The target is the bacillithiol system redox-active protein YtxJ, from Flavobacteriales.

Target sequence: MKWLEINSKDFVNQLLENSCSSHQLIFKHSTRCSISSMALRRAEDNLPIGNLSANYLDLIAYRDVSNYIAELTGVTHQSPQVILIRNKEVIYHASHGSMDWKEIENLCVN

Starting minibinder sequence: QSIEDKLRQMLRAFMAGDEAALYRIKEQVRRESPDDYDVLDVADSLISMVSLGFSKREARRHVREQLRRARAEGFADIILDYLREVIRELSQ

Here is the predicted structure of the unmutated complex.
Amino acid sequence: MKWLEINSKDFVNQLLENSCSSHQLIFKHSTRCSISSMALRRAEDNLPIGNLSANYLDLIAYRDVSNYIAELTGVTHQSPQVILIRNKEVIYHASHGSMDWKEIENLCVN
Amino acid sequence: QSIEDKLRQMLRAFMAGDEAALYRIKEQVRRESPDDYDVLDVADSLISMVSLGFSKREARRHVREQLRRARAEGFADIILDYLREVIRELSQ
């Protein structure tokens, strides 16, 4: 499984454009939190998912980009958090213990 | 309302397992003090433990590790003292 790293606001802008061609997953990860590391490993165990590009954000290193994502998507920042985007719209988001990888997979099929 | 008051409210909500209250307090901190990332990160840690159904023992282990990292990274005393208080409450 290969994550693309989100490291700039320009990357986020391109990710939104790419969402018109494929599902784009954003995983907000805290490198200081063992719970976030567990959630990241669980995400990796469920990937790859067809028609999905997986992108992760190190929110400790890129707080300004994390804030930018929240502003653009209207999804209040949480950590850990997943946001699924298609056609520049958020079609799923979840955080903490509520992440449902089966639902994410189902959304990417249809 | 001071950051210390918010931290106290978070501890009470956490010990009660009140996930909704933790989200509300986090939202207040984000609105009133958006650059207090350490406080917001603590809030996320508490919410995660409640959301995942951590036992007192599991929570204590995770907060001890959180304190260890926070000390190593030079976090402000208000955060370190708060984490010590959480551990104390989880040990009773």

All structures and binding effects here are computed predictions, so experiments might show something different.

Round 1 makes the replacement K26I in the binder's second helix. So here's the deal with this variant: it is predicted to bind the target far worse. Lys26 hydrogen-bonds to the target's Gln78 and to the backbone of its His77. Isoleucine's side chain can make neither bond, which may explain the loss, although the variant cannot be placed reliably on the target. The starting sequence remains the working design.

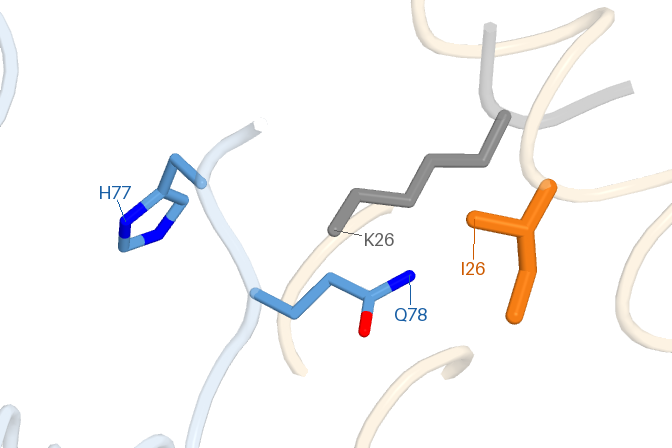
K26I with the target's His77 and Gln78, showing the old side chain in gray, the new one in orange and target residues in blue. Here and below, any dashes link polar atoms that lie close in one sampled model; some don't hold up in repeat predictions, and the text doesn't count them.

Round 2 pairs Y37W in helix 3 with F54H in the following loop. Where these replacements are made, predicted affinity slips. Trp37 still rests against the target's Arg63 but lacks the tyrosine's hydrogen bond to target Asn67. His54 keeps the phenylalanine's contact with target Ile35, setting a more polar ring against a hydrophobic side chain. Either change could be responsible, and neither is kept.

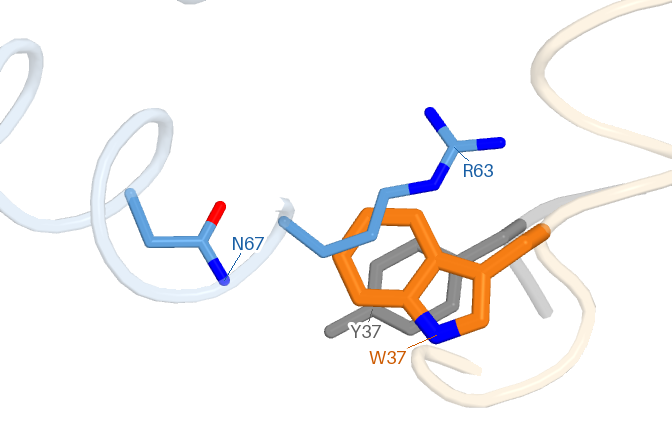
Y37W with the target's Arg63 and Asn67.

Round 3 tries K26H. Applied to the working design, it disfavors binding in the model and is dropped. The modelled complex is too uncertain to reveal new contacts. Histidine can form hydrogen bonds, but it is shorter than lysine and mostly uncharged, so polarity alone seems insufficient here.

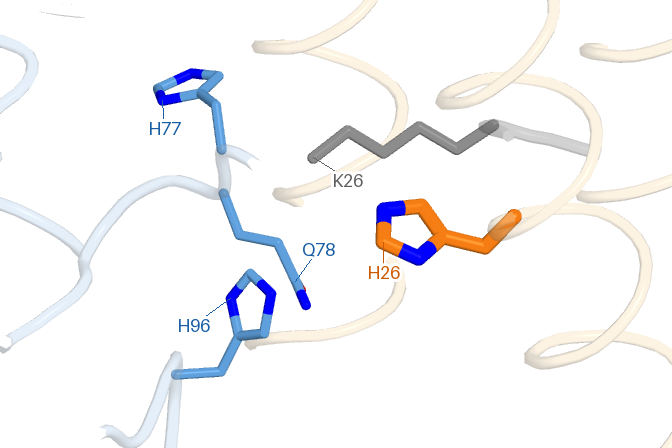
K26H with the target's His77, Gln78 and His96.

Round 4 brings Y37E, and this variant is predicted to bind worse. Glu37 stays against the target's Arg63 and adds a salt bridge to it, but the hydrogen bond to target Asn67 disappears. An attractive charge pair apparently does not make up for the tyrosine's ring and hydroxyl, so Tyr37 stays.

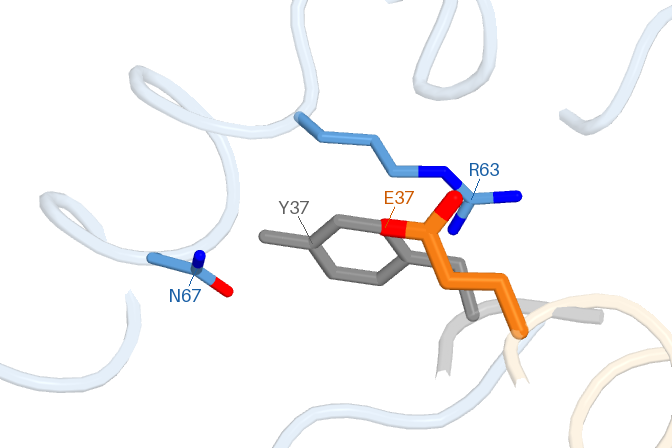
Y37E with the target's Arg63 and Asn67.

Round 5 moves to helix 4. Where Q66Y is made, computed affinity climbs. Gln66 has no lasting contact with the target, and Tyr66 only grazes its Arg32. Elsewhere, however, the binder's Asp38 and Asp41 both gain salt bridges to that arginine. The ring may help indirectly, by settling a flexible side chain near acidic partners. Q66Y joins the working design.

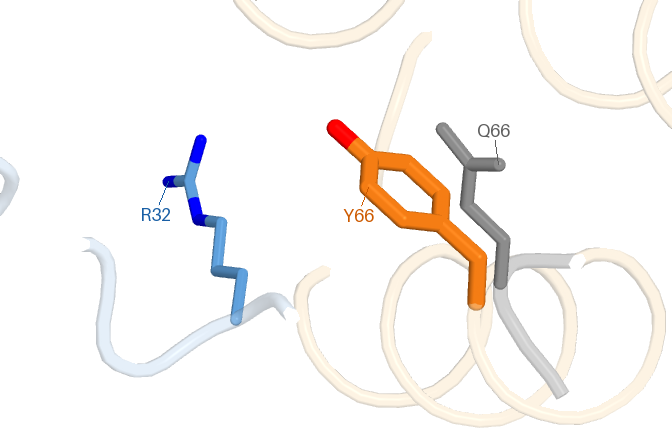
Q66Y with the target's Arg32.

Round 6 combines Y37W, F54Y and Y66A. Applied to the working design, they strongly disfavor predicted binding and are discarded. No dependable arrangement of the complex emerges. The old residues meet the target at Arg63 and Asn67, at Ile35, and lightly at Arg32, respectively, so several patches change at once and the loss cannot be assigned to one.

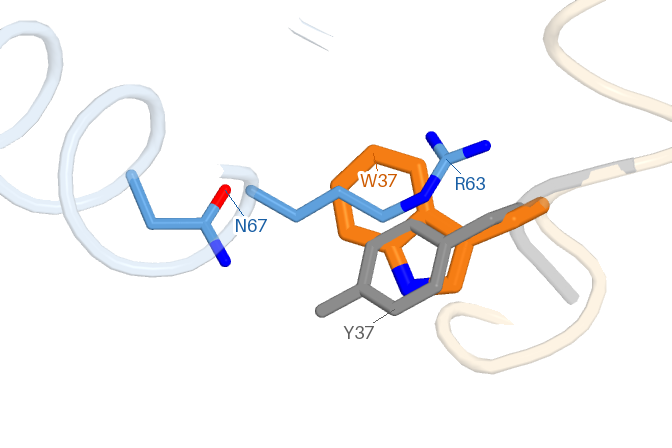
Y37W beside the target's Arg63 and Asn67.

Round 7 makes F75M in the loop after helix 4. Here's the deal with this one: it is expected to bind better. Methionine lies against the target's Arg32, as phenylalanine does, while binder Tyr66 now packs more fully against that arginine and binder His62 reaches target Cys33. A flexible side chain perhaps lets its neighbors fit more closely. Met75 is carried forward.

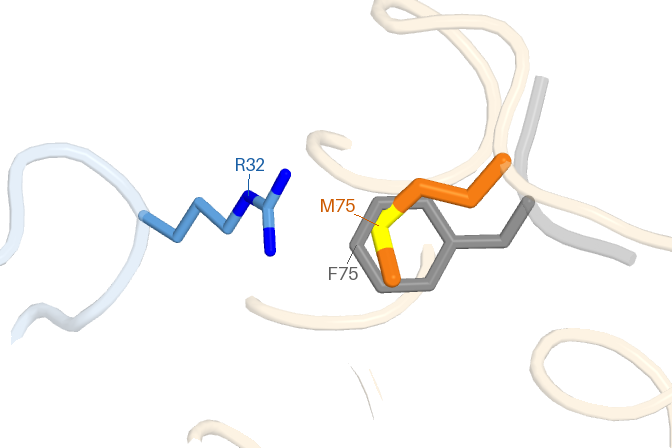
F75M with the target's Arg32.

Round 8 introduces L40Q in helix 3 and E73D in helix 4. With both made, modelled affinity climbs. Position 40 has no persistent target contact before or after. The shorter Asp73 keeps the salt bridge to target Arg32 but gives up the glutamate's packing there. Elsewhere, binder Asp44 gains a backbone hydrogen bond to target His96, binder His62 trades packing on target Cys33 for Ser34, and binder Arg69 loses its bond to the Arg32 backbone. These mixed changes offer no clear explanation. Both replacements are kept.

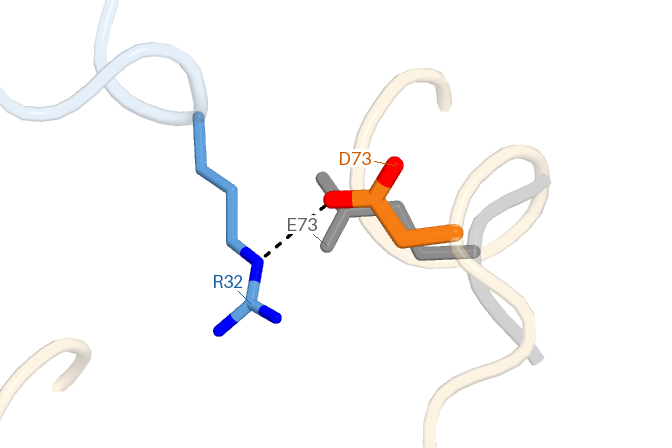
E73D with the target's Arg32.

Round 9 tests K26S. Applied to the working design, it heavily disfavors computed binding. Ser26 loses the lysine's bonds to target His77 and Gln78 and finds no stable substitute, while binder Asp44 loses contacts with target His96. The binder's Arg30 picks up the His77 backbone without rescuing the result. Since isoleucine, histidine and serine all fall short, this position probably needs lysine's long reach and charged tip. Lys26 stays.

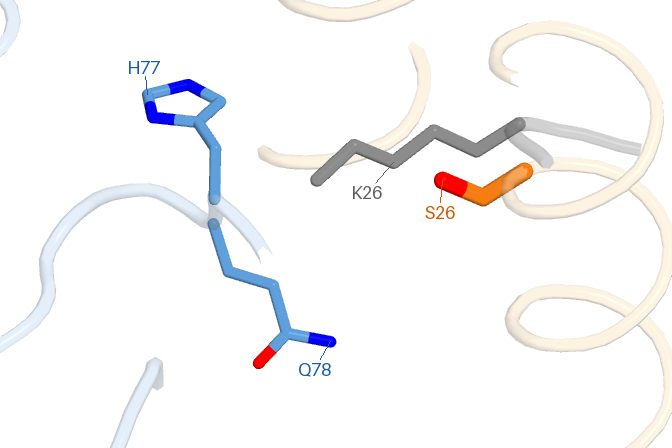
K26S with the target's His77 and Gln78.

Round 10 couples Y23I in helix 2 with F54L. The deal with this variant is that it is predicted to bind about the same. Ile23 gives up the tyrosine's packing against target Gln78 and His96, and Leu54 only brushes target Ile35. New packing by binder Ser45 on target Cys33, and by binder Leu52 on Ile35, may compensate. The working design is unchanged.

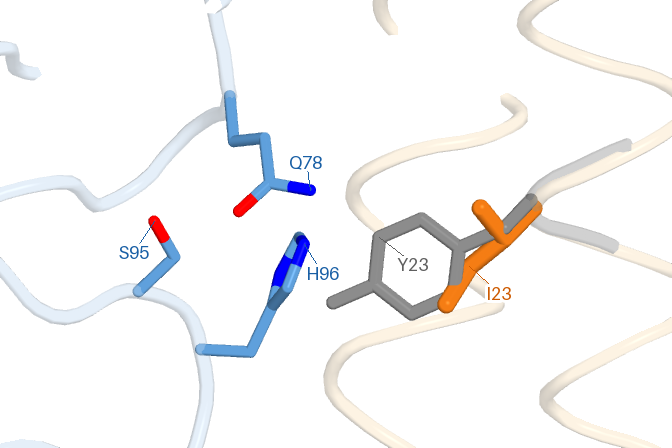
Y23I with the target's Gln78, Ser95 and His96.

In round 11, where D73Y is made, predicted affinity slips. Tyr73 hydrogen-bonds to the target's Thr31 and lies against both Thr31 and Arg32, but it cannot keep the aspartate's salt bridge. Glutamate and aspartate both form that bridge, which suggests that negative charge is worth more here than added contact surface. Asp73 is retained.

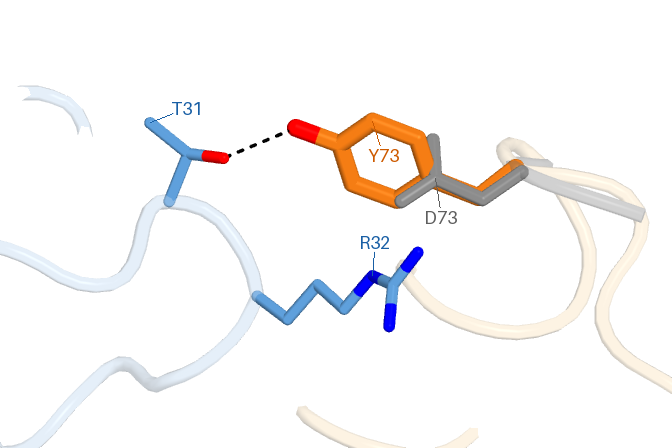
D73Y with the target's Thr31 and Arg32.

Round 12 makes Y23Q in helix 2, L52F in helix 3 and M75L in the loop after helix 4. Applied together, they favor binding in the model. Leu52 contacts only the target's Gly97, whereas Phe52 spreads across its Ile35, Met38, His96 and Gly97, and binder Phe54 now reaches Met38 too. Gln23 exchanges the tyrosine's packing for a hydrogen bond to target Gln78, and Leu75 takes over the contact with target Arg32. Binder Asp44 loses its hydrogen bonding to His96. A broad ring covering a largely nonpolar patch is a plausible source of the gain, but no variant isolates it. All three enter the working design.

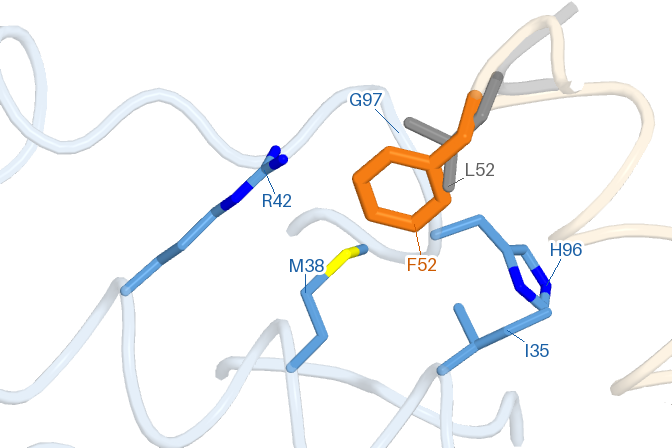
L52F with the target's Ile35, Met38, Arg42, His96 and Gly97.

Round 13 combines S45L in helix 3 with Y66E and R69N in helix 4. So here's the deal: the variant is expected to bind about the same. Leu45, like serine, only skims target Cys33 and Ile35, and Glu66 keeps the tyrosine's contacts with target Arg32 and Cys33. Arg69, which by now hydrogen-bonds to the target backbone at Thr31, gives way to an asparagine that bonds at Arg32. Similar contacts from different side chains may explain the even result. None is adopted.

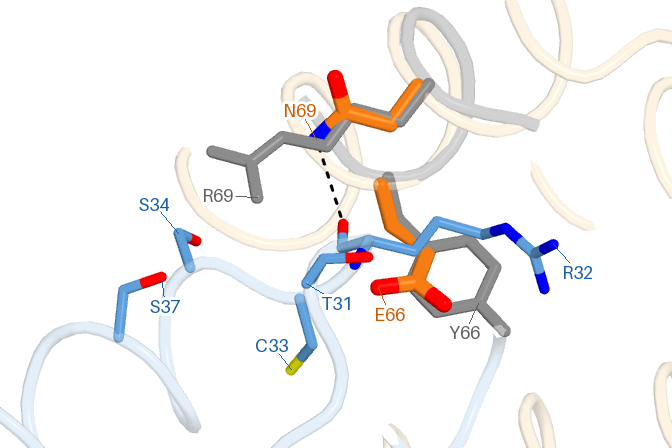
R69N and Y66E with the target's Thr31, Arg32, Cys33, Ser34 and Ser37.

In round 14, where S45L is made alone, computed affinity is preserved. Contact with target Cys33 and Ile35 remains marginal, so the extra hydrophobic bulk seems to find little to cover. Ser45 stays.

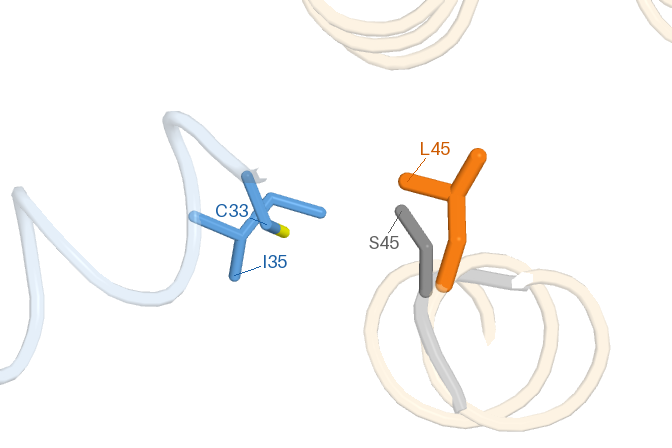
S45L with the target's Cys33 and Ile35.

Round 15 pairs R69N with A76S in the loop after helix 4. Applied to the working design, the pair is predicted to be neutral for binding. Asn69 again moves the backbone hydrogen bond from target Thr31 to Arg32, and it stays against Arg32 while losing touch with target Ser34. Neither alanine nor serine at position 76 steadily engages the target. The pair is left out.

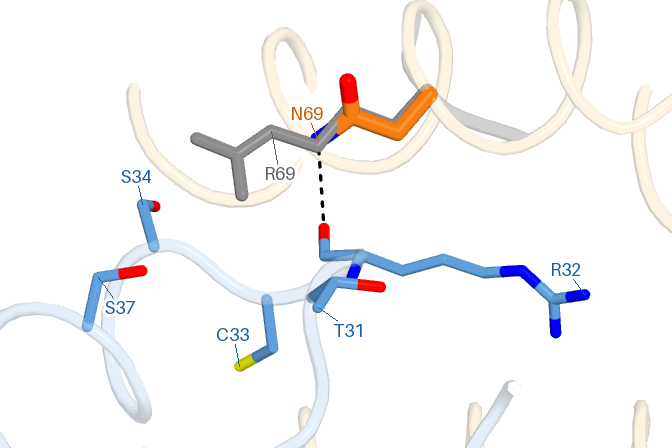
R69N with the target's Thr31, Arg32, Cys33, Ser34 and Ser37.

Round 16 makes D5E in helix 1, and this variant binds about the same in the model. The replacement keeps the charge and sits away from the target, so there is no contact to gain or lose. Asp5 stays.

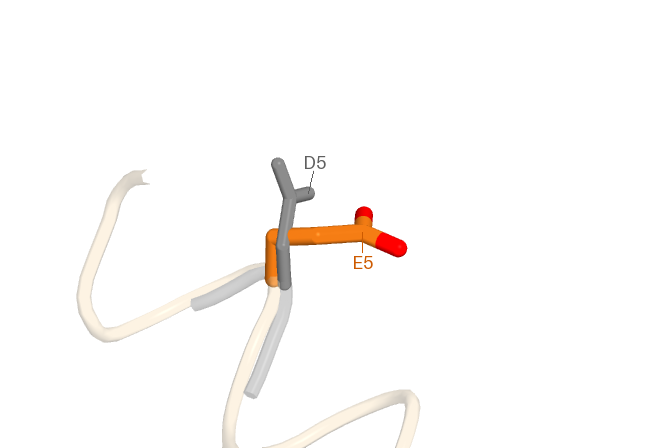
D5E, with no target residue near enough to be drawn.

The best design overall is the one from round 12, predicted to bind far better than the start. It carries Y23Q, L40Q, L52F, Q66Y, E73D and F75L, the last by way of methionine.

Final sequence: QSIEDKLRQMLRAFMAGDEAALQRIKEQVRRESPDDYDVQDVADSLISMVSFGFSKREARRHVREYLRRARADGLADIILDYLREVIRELSQ

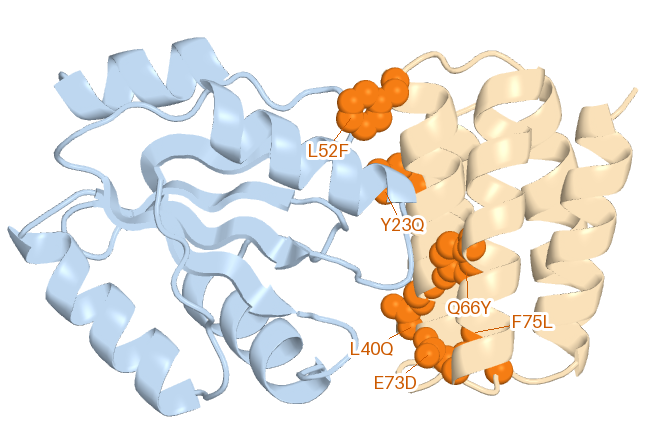
The whole final complex, with the target in pale blue, the binder in pale orange and side chains that differ from the start as orange spheres.

Against this target, the predictions favor a binder that surrounds target Arg32 with both negative charge and packing. The binder's Asp38, Asp41 and Asp73 supply salt bridges, while its Tyr66 and Leu75 lie against the arginine. At position 75, methionine does better than phenylalanine, and leucine serves in the best design. Positions 66 and 69 allow some latitude, since glutamate and asparagine, respectively, are tolerated in the combinations tried.

The predictions also favor nonpolar cover for the target's Ile35 and Met38, provided by binder Phe52 and Phe54, although Phe52 is tested only alongside other replacements. Nearby, the binder's Asp44, Ile47, Ser48 and Ser51 meet the target loops bearing Ser79, His96 and Gly97, and binder His62 hydrogen-bonds to target Ser34. These five are never varied, so their roles rest on the modelled contacts alone.

Among the polar anchors, the clearest preferences are lysine at binder position 26, reaching target His77 and Gln78, and tyrosine at 37, spanning target Arg63 and Asn67. The predictions argue against shorter, uncharged side chains at 26, against trading Tyr37 for an acid even when a salt bridge results, and against giving up the acid at 73 for an aromatic ring.